The target is an Lrp/AsnC family transcriptional regulator from a Candidatus Bathyarchaeota archaeon, possibly just one domain of it.

Target sequence: MLSYVLLKVKPGYDRKVLQELSELTQVKEAETVYGEYDLIVKVDIETLDDLDDFVFNTLRKIAGIEKTTTLLTSEILGEETDVTK

The binder is a nanobody, and both chains are numbered sequentially.

Starting sequence: QVQLQESGGGLVQAGGSLRLSCAASGSGLRFLLMGWYRQAPGKEREFVAGIDIFGNTNYADSVKGRFTISRDNAKNTVYLQMNSLKPEDTAVYYCAVSTRWVKPESMRLASNYAYWGQGTQVTVSS

Predicted complex (target, then binder):
């Protein structure tokens, strides 16, 4: 299932974070954005439980990532339960 | 506005070599993905090779071992070294670039490329 994660990245870490993201099998696409966040990342992960684990135990442990916000598609929400975890 | 300038096309005998270049200009954009496509008369445009900002590559099966893609990030320029050319390689070659990074297997999808050159003719005679 495809989901999006918005990343806020510490100044000077954009290339390092992007390179680490490029090495993760779950990460399919990334693009630089401007505004409150610095990157939008497309991920392909089977379940919401695995997505939650990936965000908290993989993405948030990458040096230079200051903030993450997960965007779930309406199709995912129709299949899942509580997203307030 | 982004402008793509291809060069290096021409007429060459089978077994010969050509090197294509494509310089991207028109802004301070950082292109995370660059690639080459080709289109022979009466055929659909097809993927040739792609390269990301880290040097990861993807090649069409028909060109593996004969063609090499490379890039100069400082010049926003992508290259295609074409060796052991065959008459079947005759086509208009287009460079394409994007500010989007994708996994190497997705470099084949033309929808991932935002900007396209006007093309350069490569003709391989028998």
């Amino acid at each position: 299932m495809l989901s999006y994660v918005l990343l806020k990245v510490k100044p000077g870490y954009d290339r390092k974070v992007l390179q680490e993201l490029s090495e993760l099998t779950q990460v399919k696409e990334a693009e630089t954005v401007y505004g409150e966040y610095d990157l939008i990342v497309k991920v392909d992960i089977e379940t919401l439980d695995d997505l939650d684990d990936f965000v908290f135990n993989t993405l948030r442990k990458i040096a230079g990532i200051e903030k993450t916000t997960t965007l779930l598609t309406s199709e995912i929400l129709g299949e899942e339960t509580d997203v307030t975890k | 506005q982004v402008q793509l300038q291809e060069s290096g096309g021409g007429l060459v005998q089978a077994g010969g070599s050509l090197r294509l270049s494509c310089a991207a200009s028109g802004s301070g954009l950082r292109f995370l993905l660059m690639g080459w496509y080709r289109q022979a008369p009466g055929k659909e445009r097809e993927f040739v090779a792609g390269i990301d900002i880290f040097g990861n590559t993807n090649y069409a099966d028909s060109v593996k071992g004969r063609f090499t893609i490379s890039r100069d990030n400082a010049k926003n320029t992508v290259y295609l070294q074409m060796n052991s050319l065959k008459p079947e390689d005759t086509a208009v070659y287009y460079c394409a670039v994007s500010t989007r990074w994708v996994k190497p297997e997705s470099m084949r999808l033309a929808s991932n490329y935002a900007y396209w050159g006007q093309g350069t003719q490569v003709t391989v005679s028998s």

The site on the target spans a helix (Asp14, Arg15, Leu18, Gln19, Ser22), a loop (Leu24, Thr25, Val27), a strand (Lys28 to Thr32) and nearby Tyr34. All structures and binding effects are computed, not measured, and may be mistaken. Each mutant is compared with the parent, the best design so far, which stays unless replaced.

What happens with histidine in place of the nanobody's Phe54 and asparagine in place of Trp101?

Result: The mutant ranks far lower, with no reliable binding pose. In the parent, Phe54 in CDR2 covers the target's helix, while Trp101 in CDR3 lies against Ser22 and Glu29 and pairs backbones with Ala30. Either polar replacement could be responsible.

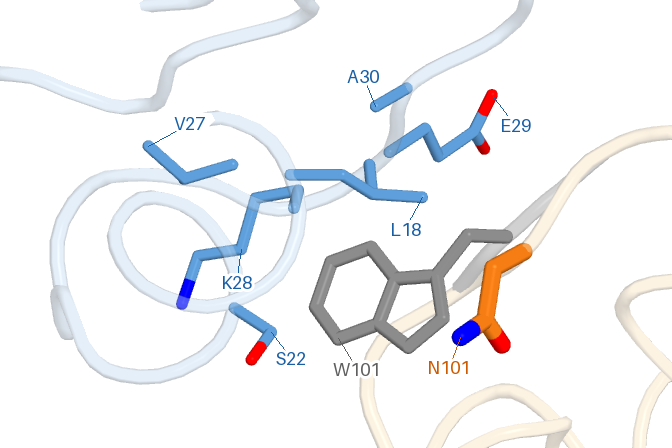
Asparagine in place of Trp101, overlaid on the parent's pose near Ser22, Glu29 and Ala30, with old side chain gray, new orange and target residues blue. Dashes in these pictures mark polar contacts in a single prediction; the discussion ignores those that don't recur across predictions.

What about serine in place of Trp101 and valine in place of Lys103?

Result: This is a much poorer predicted binder, and its placement is uncertain. Besides losing the tryptophan ring, it lacks the CDR3 lysine that hydrogen-bonds to the target's backbone at Ser22 and Leu24. Valine's side chain cannot do that, though the two effects are inseparable here.

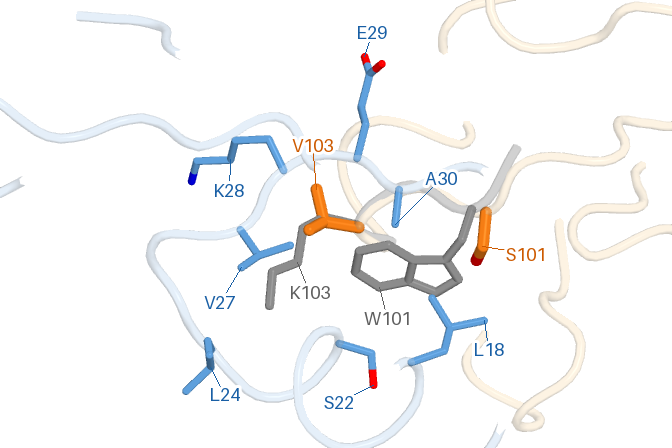
Serine at 101 and valine at 103, overlaid near the target's Ser22, Leu24 and Ala30.

How does glycine in place of Phe54 fare?

Result: The modelled interaction gets weaker. The ring rested on the target's Arg15, Leu18, Gln19 and Ser22, whereas glycine only grazes Gln19. The nanobody's Leu32, Ile53 and Asn56 find new contacts, apparently too little to replace that hydrophobic cover.

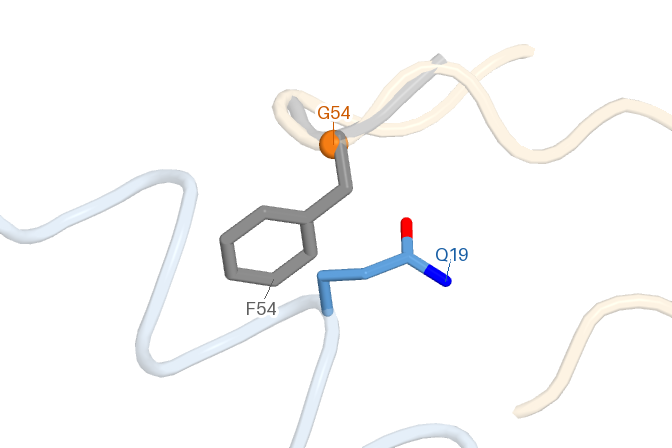
Glycine in place of Phe54, beside the target's Gln19.

What does glutamate in place of Arg100 do?

Result: It underperforms badly in silico, yielding no dependable pose. This CDR3 arginine formed a salt bridge with the target's Glu31. With Glu29 also nearby, a negative side chain is probably repelled.

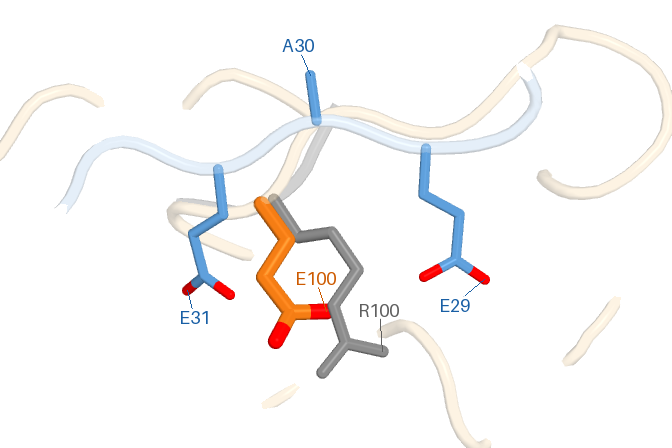
Glutamate in place of Arg100, overlaid near the target's Glu29, Ala30 and Glu31.

And histidine in place of Phe54 with leucine in place of Lys103?

Result: The pair ranks far lower and cannot be placed with confidence. Histidine brings polarity to the target's Leu18, and leucine has no amine to offer the loop backbone. Either may hurt.

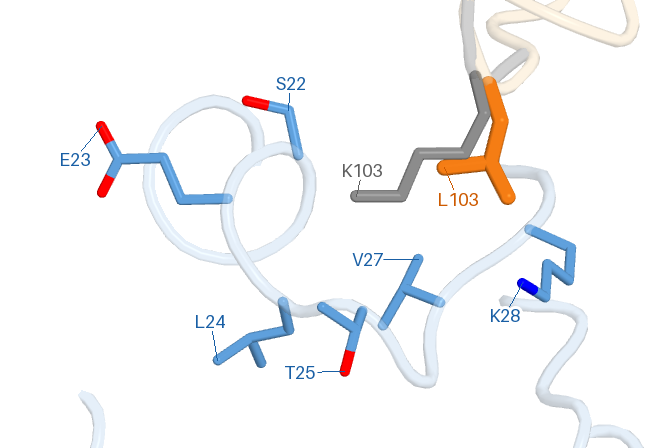
Leucine in place of Lys103, overlaid near the target's Ser22, Leu24 and Lys28.

What comes of leucine in place of Phe54?

Result: The modelled interaction gets stronger, and this mutant becomes the parent. Leucine keeps the target's Arg15, Leu18 and Gln19 but gives up Ser22. The nanobody's Trp101 now reaches Leu18, although Lys103 loses its hold on Lys28. A smaller hydrophobe may let both loops settle around Leu18.

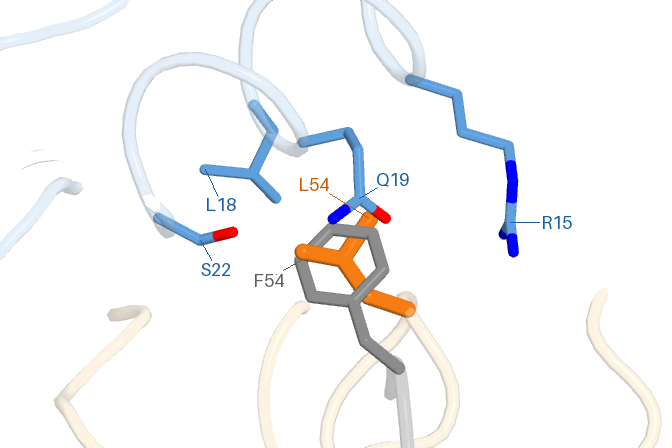
Leucine in place of Phe54, with the target's Arg15, Leu18, Gln19 and Ser22.

What follows from isoleucine in place of Arg30 and tyrosine in place of Arg100?

Result: The mutant ranks far lower, without a trustworthy pose. Arg30 in CDR1 had a salt bridge to the target's Asp14, while Arg100, in this parent, only skims Glu29 to Glu31. Both mutations remove positive charge facing acidic residues.

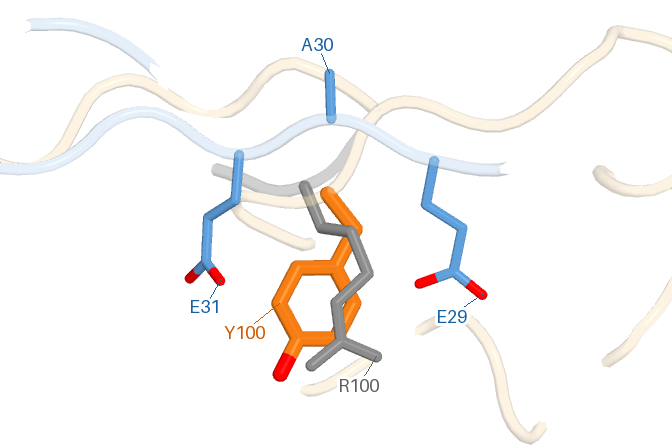
Tyrosine in place of Arg100, near the target's Glu29, Ala30 and Glu31.

How about histidine in place of Leu32 and serine in place of Arg100?

Result: A far poorer predicted binder emerges, with no settled pose. The CDR1 leucine only brushed the target's Leu18, Ala30 and Thr32, and Arg100's contacts were also light. Contacts alone do not explain the drop, though lost charge may contribute.

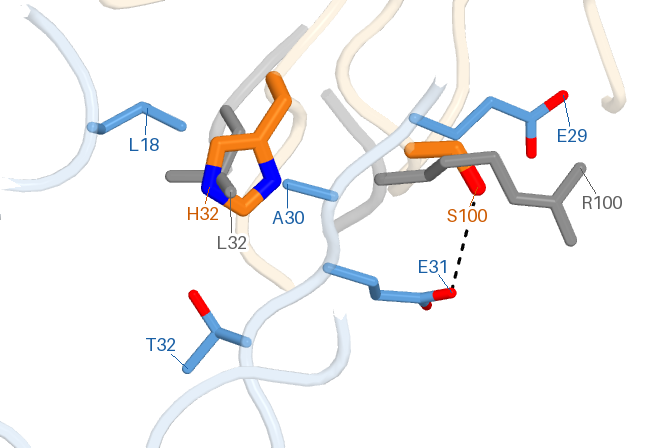
Histidine at 32 and serine at 100, near the target's Leu18, Glu31 and Thr32.

What is the effect of arginine in place of Leu54?

Result: The mutant ranks far lower, and its position on the target is unclear. Leucine nestled against the target's Arg15, Leu18 and Gln19. Arginine plausibly suits neither hydrophobic Leu18 nor positively charged Arg15.

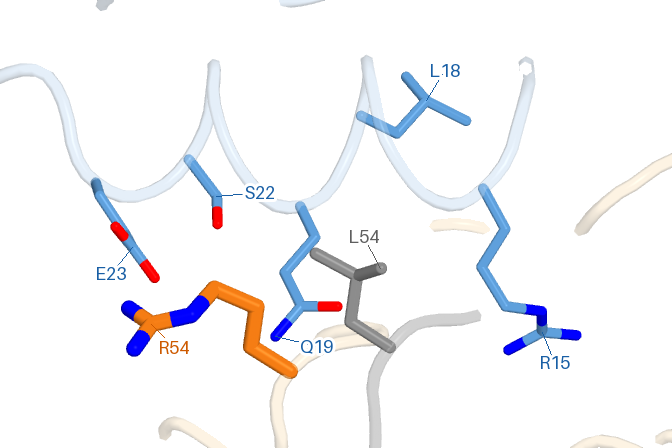
Arginine in place of Leu54, near the target's Arg15, Leu18 and Gln19.

What about alanine in place of Thr99?

Result: The predicted interaction is about unchanged, so threonine stays. This CDR3 position trades a hydrogen bond to the target's Glu31 for a backbone pairing with Thr32. The nanobody's Leu29, Leu32 and Lys103 gain contacts, perhaps offsetting the loss.

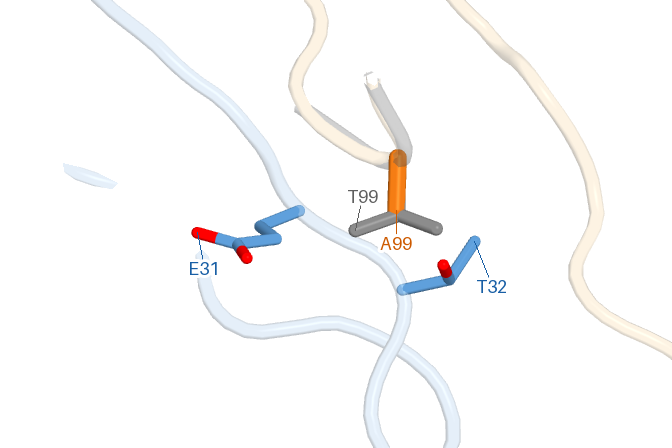
Alanine in place of Thr99, beside the target's Glu31 and Thr32.

What does tyrosine in place of Arg100 do alone?

Result: It underperforms heavily in silico, with no convincing pose. This mutation thus suffices for a large drop, leaving Arg30's importance unresolved. Although Arg100 touched the target's acidic strand only lightly, its charge or flexibility seems to matter.

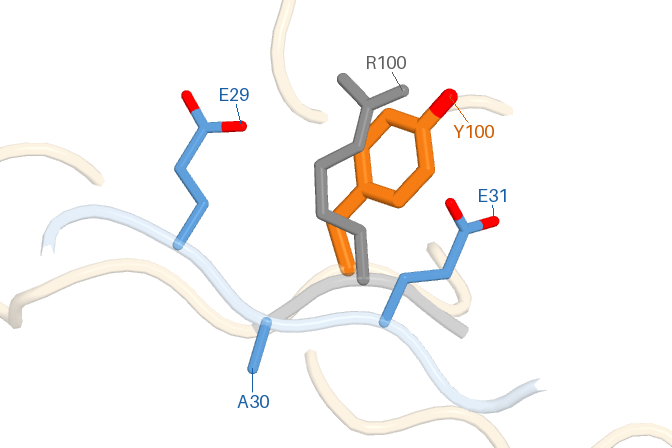
Tyrosine in place of Arg100, facing the target's Glu29, Ala30 and Glu31.

And glutamine in place of Leu32 with aspartate in place of Leu54?

Result: The design ranks far lower and has no reliable placement. Both leucines faced the target's Leu18, Leu54 much more closely. Polar groups probably suit that surface poorly, but neither mutation is isolated.

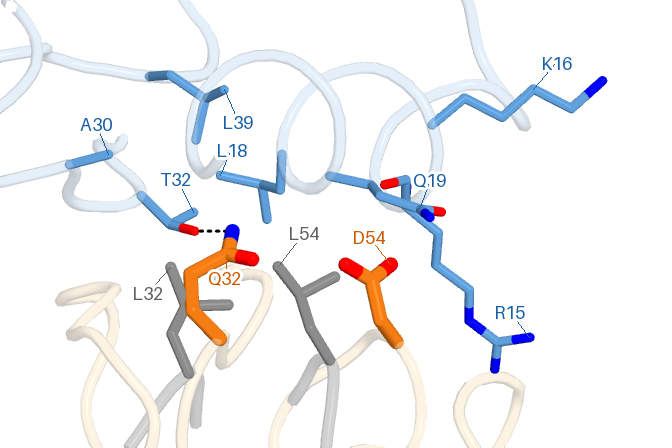
Glutamine at 32 and aspartate at 54, near the target's Arg15, Leu18 and Thr32.

How do isoleucine in place of Leu32 and phenylalanine in place of Val102 fare?

Result: The modelled interaction gets weaker. Isoleucine retains a faint touch on the target's Thr32 but loses Leu18 and Ala30. In CDR3, phenylalanine leans on Glu29 as valine did, gaining no partner. These small differences do not single out a cause.

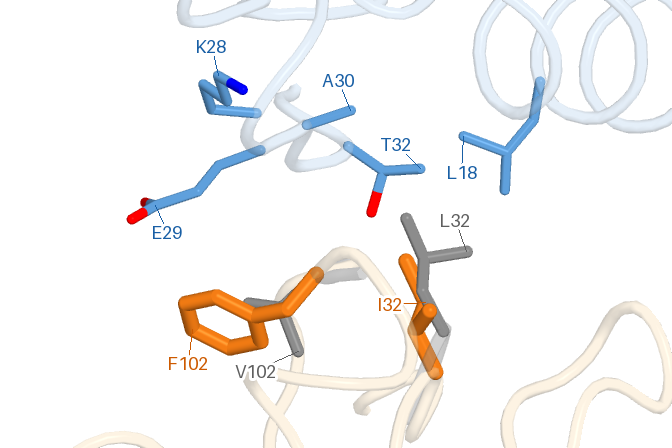
Isoleucine at 32 and phenylalanine at 102, near the target's Leu18, Glu29 and Thr32.

What happens with glutamate in place of Gly28 and lysine in place of Arg100?

Result: This is a better predicted binder, and both mutations are carried forward. Lysine lies along the target's Glu29 and Glu31, forming a salt bridge with Glu29, where arginine made only glancing contact. In CDR1, glutamate grazes Tyr34, whereas glycine had no steady partner. The contacts point toward lysine, but neither mutation is tested alone.

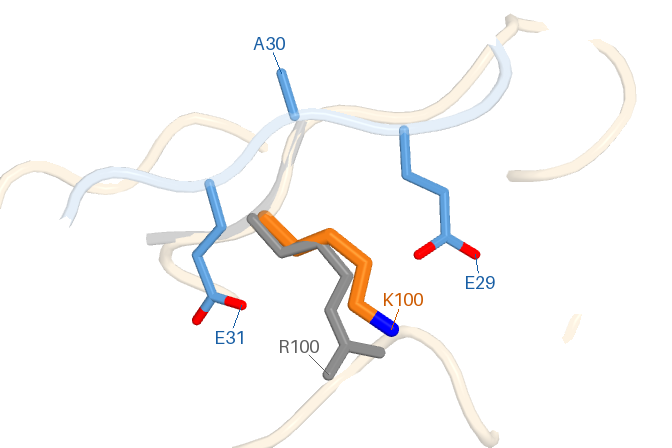
Lysine in place of Arg100, with the target's Glu29, Ala30 and Glu31.

What comes of tyrosine in place of Thr99?

Result: The mutant ranks about level, and the parent stays. Like alanine, tyrosine exchanges the hydrogen bond to the target's Glu31 for backbone pairing with Thr32. The nanobody's Arg30 also loses its salt bridge to Asp14. Side-chain size appears to matter little at 99.

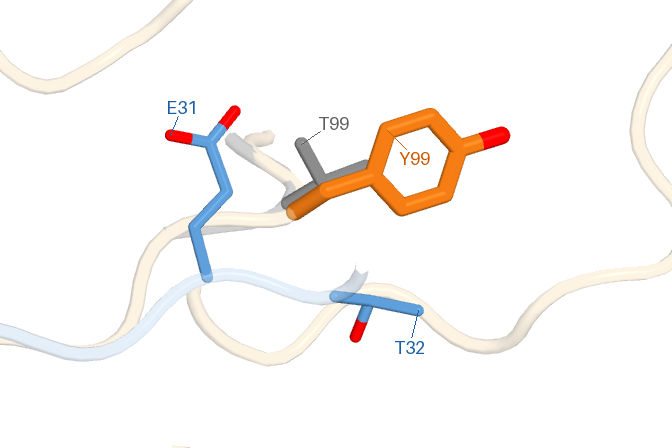
Tyrosine in place of Thr99, beside the target's Glu31 and Thr32.

How about tryptophan in place of Ile53 and arginine in place of Lys103?

Result: The mutant outperforms the parent in silico and replaces it. In CDR2, tryptophan keeps isoleucine's backbone hydrogen bond to the target's Arg15 and spreads across Asp14, Arg15 and Leu18. Arginine, with more hydrogen-bond donors than lysine, adds Val27 to the backbone partners Ser22 and Leu24, and rests against Lys28. Either or both may supply the gain.

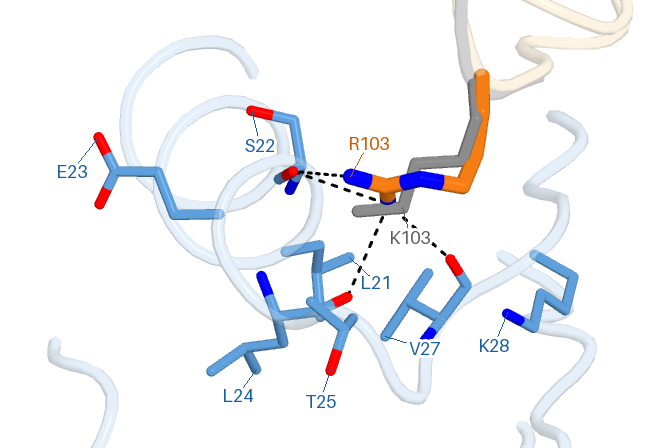
Arginine in place of Lys103, with the target's Ser22, Leu24, Val27 and Lys28.

What follows from aspartate in place of Trp53 and arginine in place of Lys100?

Result: The pair ranks lower. Aspartate retains the backbone bond to the target's Arg15 but loses the ring's broad contact, and neighboring Leu54 lets go of Arg15. Arginine only skims the glutamates that lysine lay against. Both changes plausibly loosen the fit.

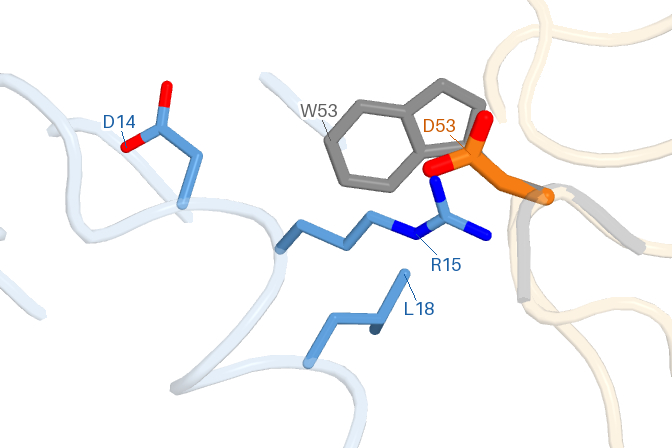
Aspartate in place of Trp53, near the target's Asp14, Arg15 and Leu18.

What does phenylalanine in place of Leu54 do in this parent?

Result: The modelled interaction gets weaker. The ring reaches the target's Ser22, but positions 53 and 54 lose their hydrogen bonds to Arg15, Trp53 leaves Asp14, and Trp101 leaves Leu18. Arg103 gains a backbone bond with Lys28 while approaching its like charge. The bulkier residue seems to displace its neighbors.

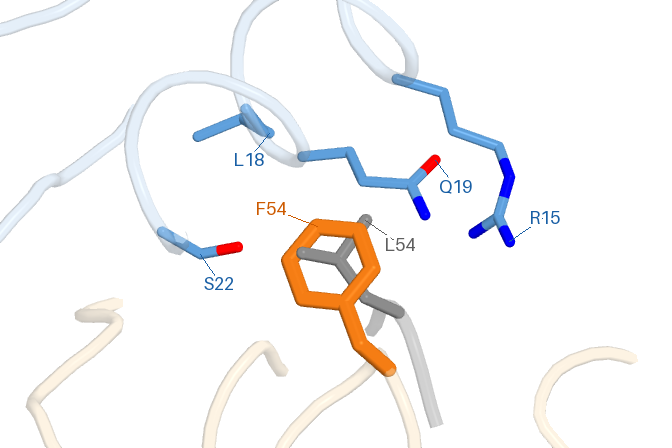
Phenylalanine in place of Leu54, with the target's Arg15, Leu18, Gln19 and Ser22.

And valine in place of Leu29?

Result: The predicted interaction is much the same, so leucine stays. This CDR1 leucine sits against the target's Tyr34, which the shorter valine hardly reaches, suggesting that the contact contributes little.

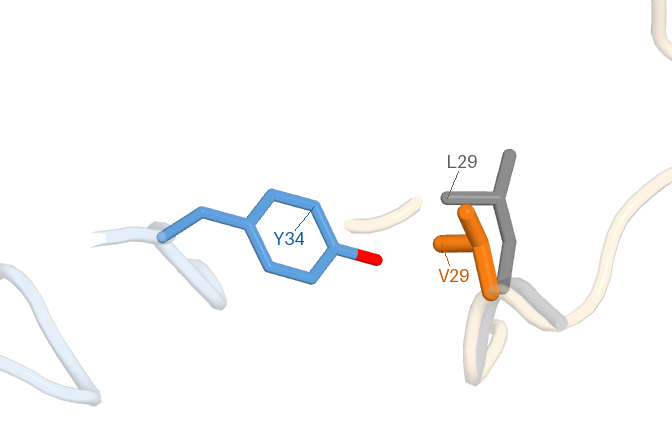
Valine in place of Leu29, beside the target's Tyr34.

The best design overall carries Glu28, Trp53, Leu54, Lys100 and Arg103. It ranks far above the start, with a confidently predicted interface.

Final sequence: QVQLQESGGGLVQAGGSLRLSCAASGSELRFLLMGWYRQAPGKEREFVAGIDWLGNTNYADSVKGRFTISRDNAKNTVYLQMNSLKPEDTAVYYCAVSTKWVRPESMRLASNYAYWGQGTQVTVSS

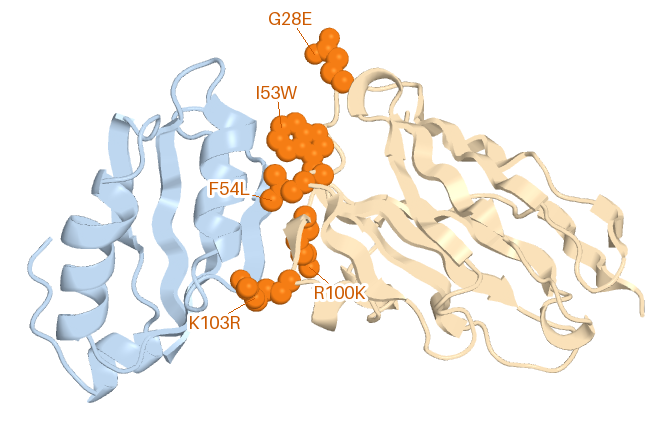
The final complex, with target pale blue, nanobody pale orange and side chains that differ from the start as orange spheres.

The predictions favor hydrophobic cover for the target's helix: leucine at nanobody position 54, with tryptophans at 53 and 101 also meeting Leu18. Along the acidic strand, they favor a flexible positive side chain at 100, lysine in the best design, while Trp101 pairs backbones with Ala30. At 103, a long hydrogen-bond donor such as arginine suits the target's loop backbone. Support for the choices at 53, 101 and 103 comes only from paired mutations.

At the edges, the nanobody's Arg30 meets Asp14 and Val102 meets Glu29, while positions 29 and 99 tolerate the changes tried. The predictions disfavor glycine, arginine or phenylalanine at 54 and glutamate or tyrosine at 100. Less certainly, they also disfavor polar replacements at 32, 54 and 101, and aliphatic ones at 103.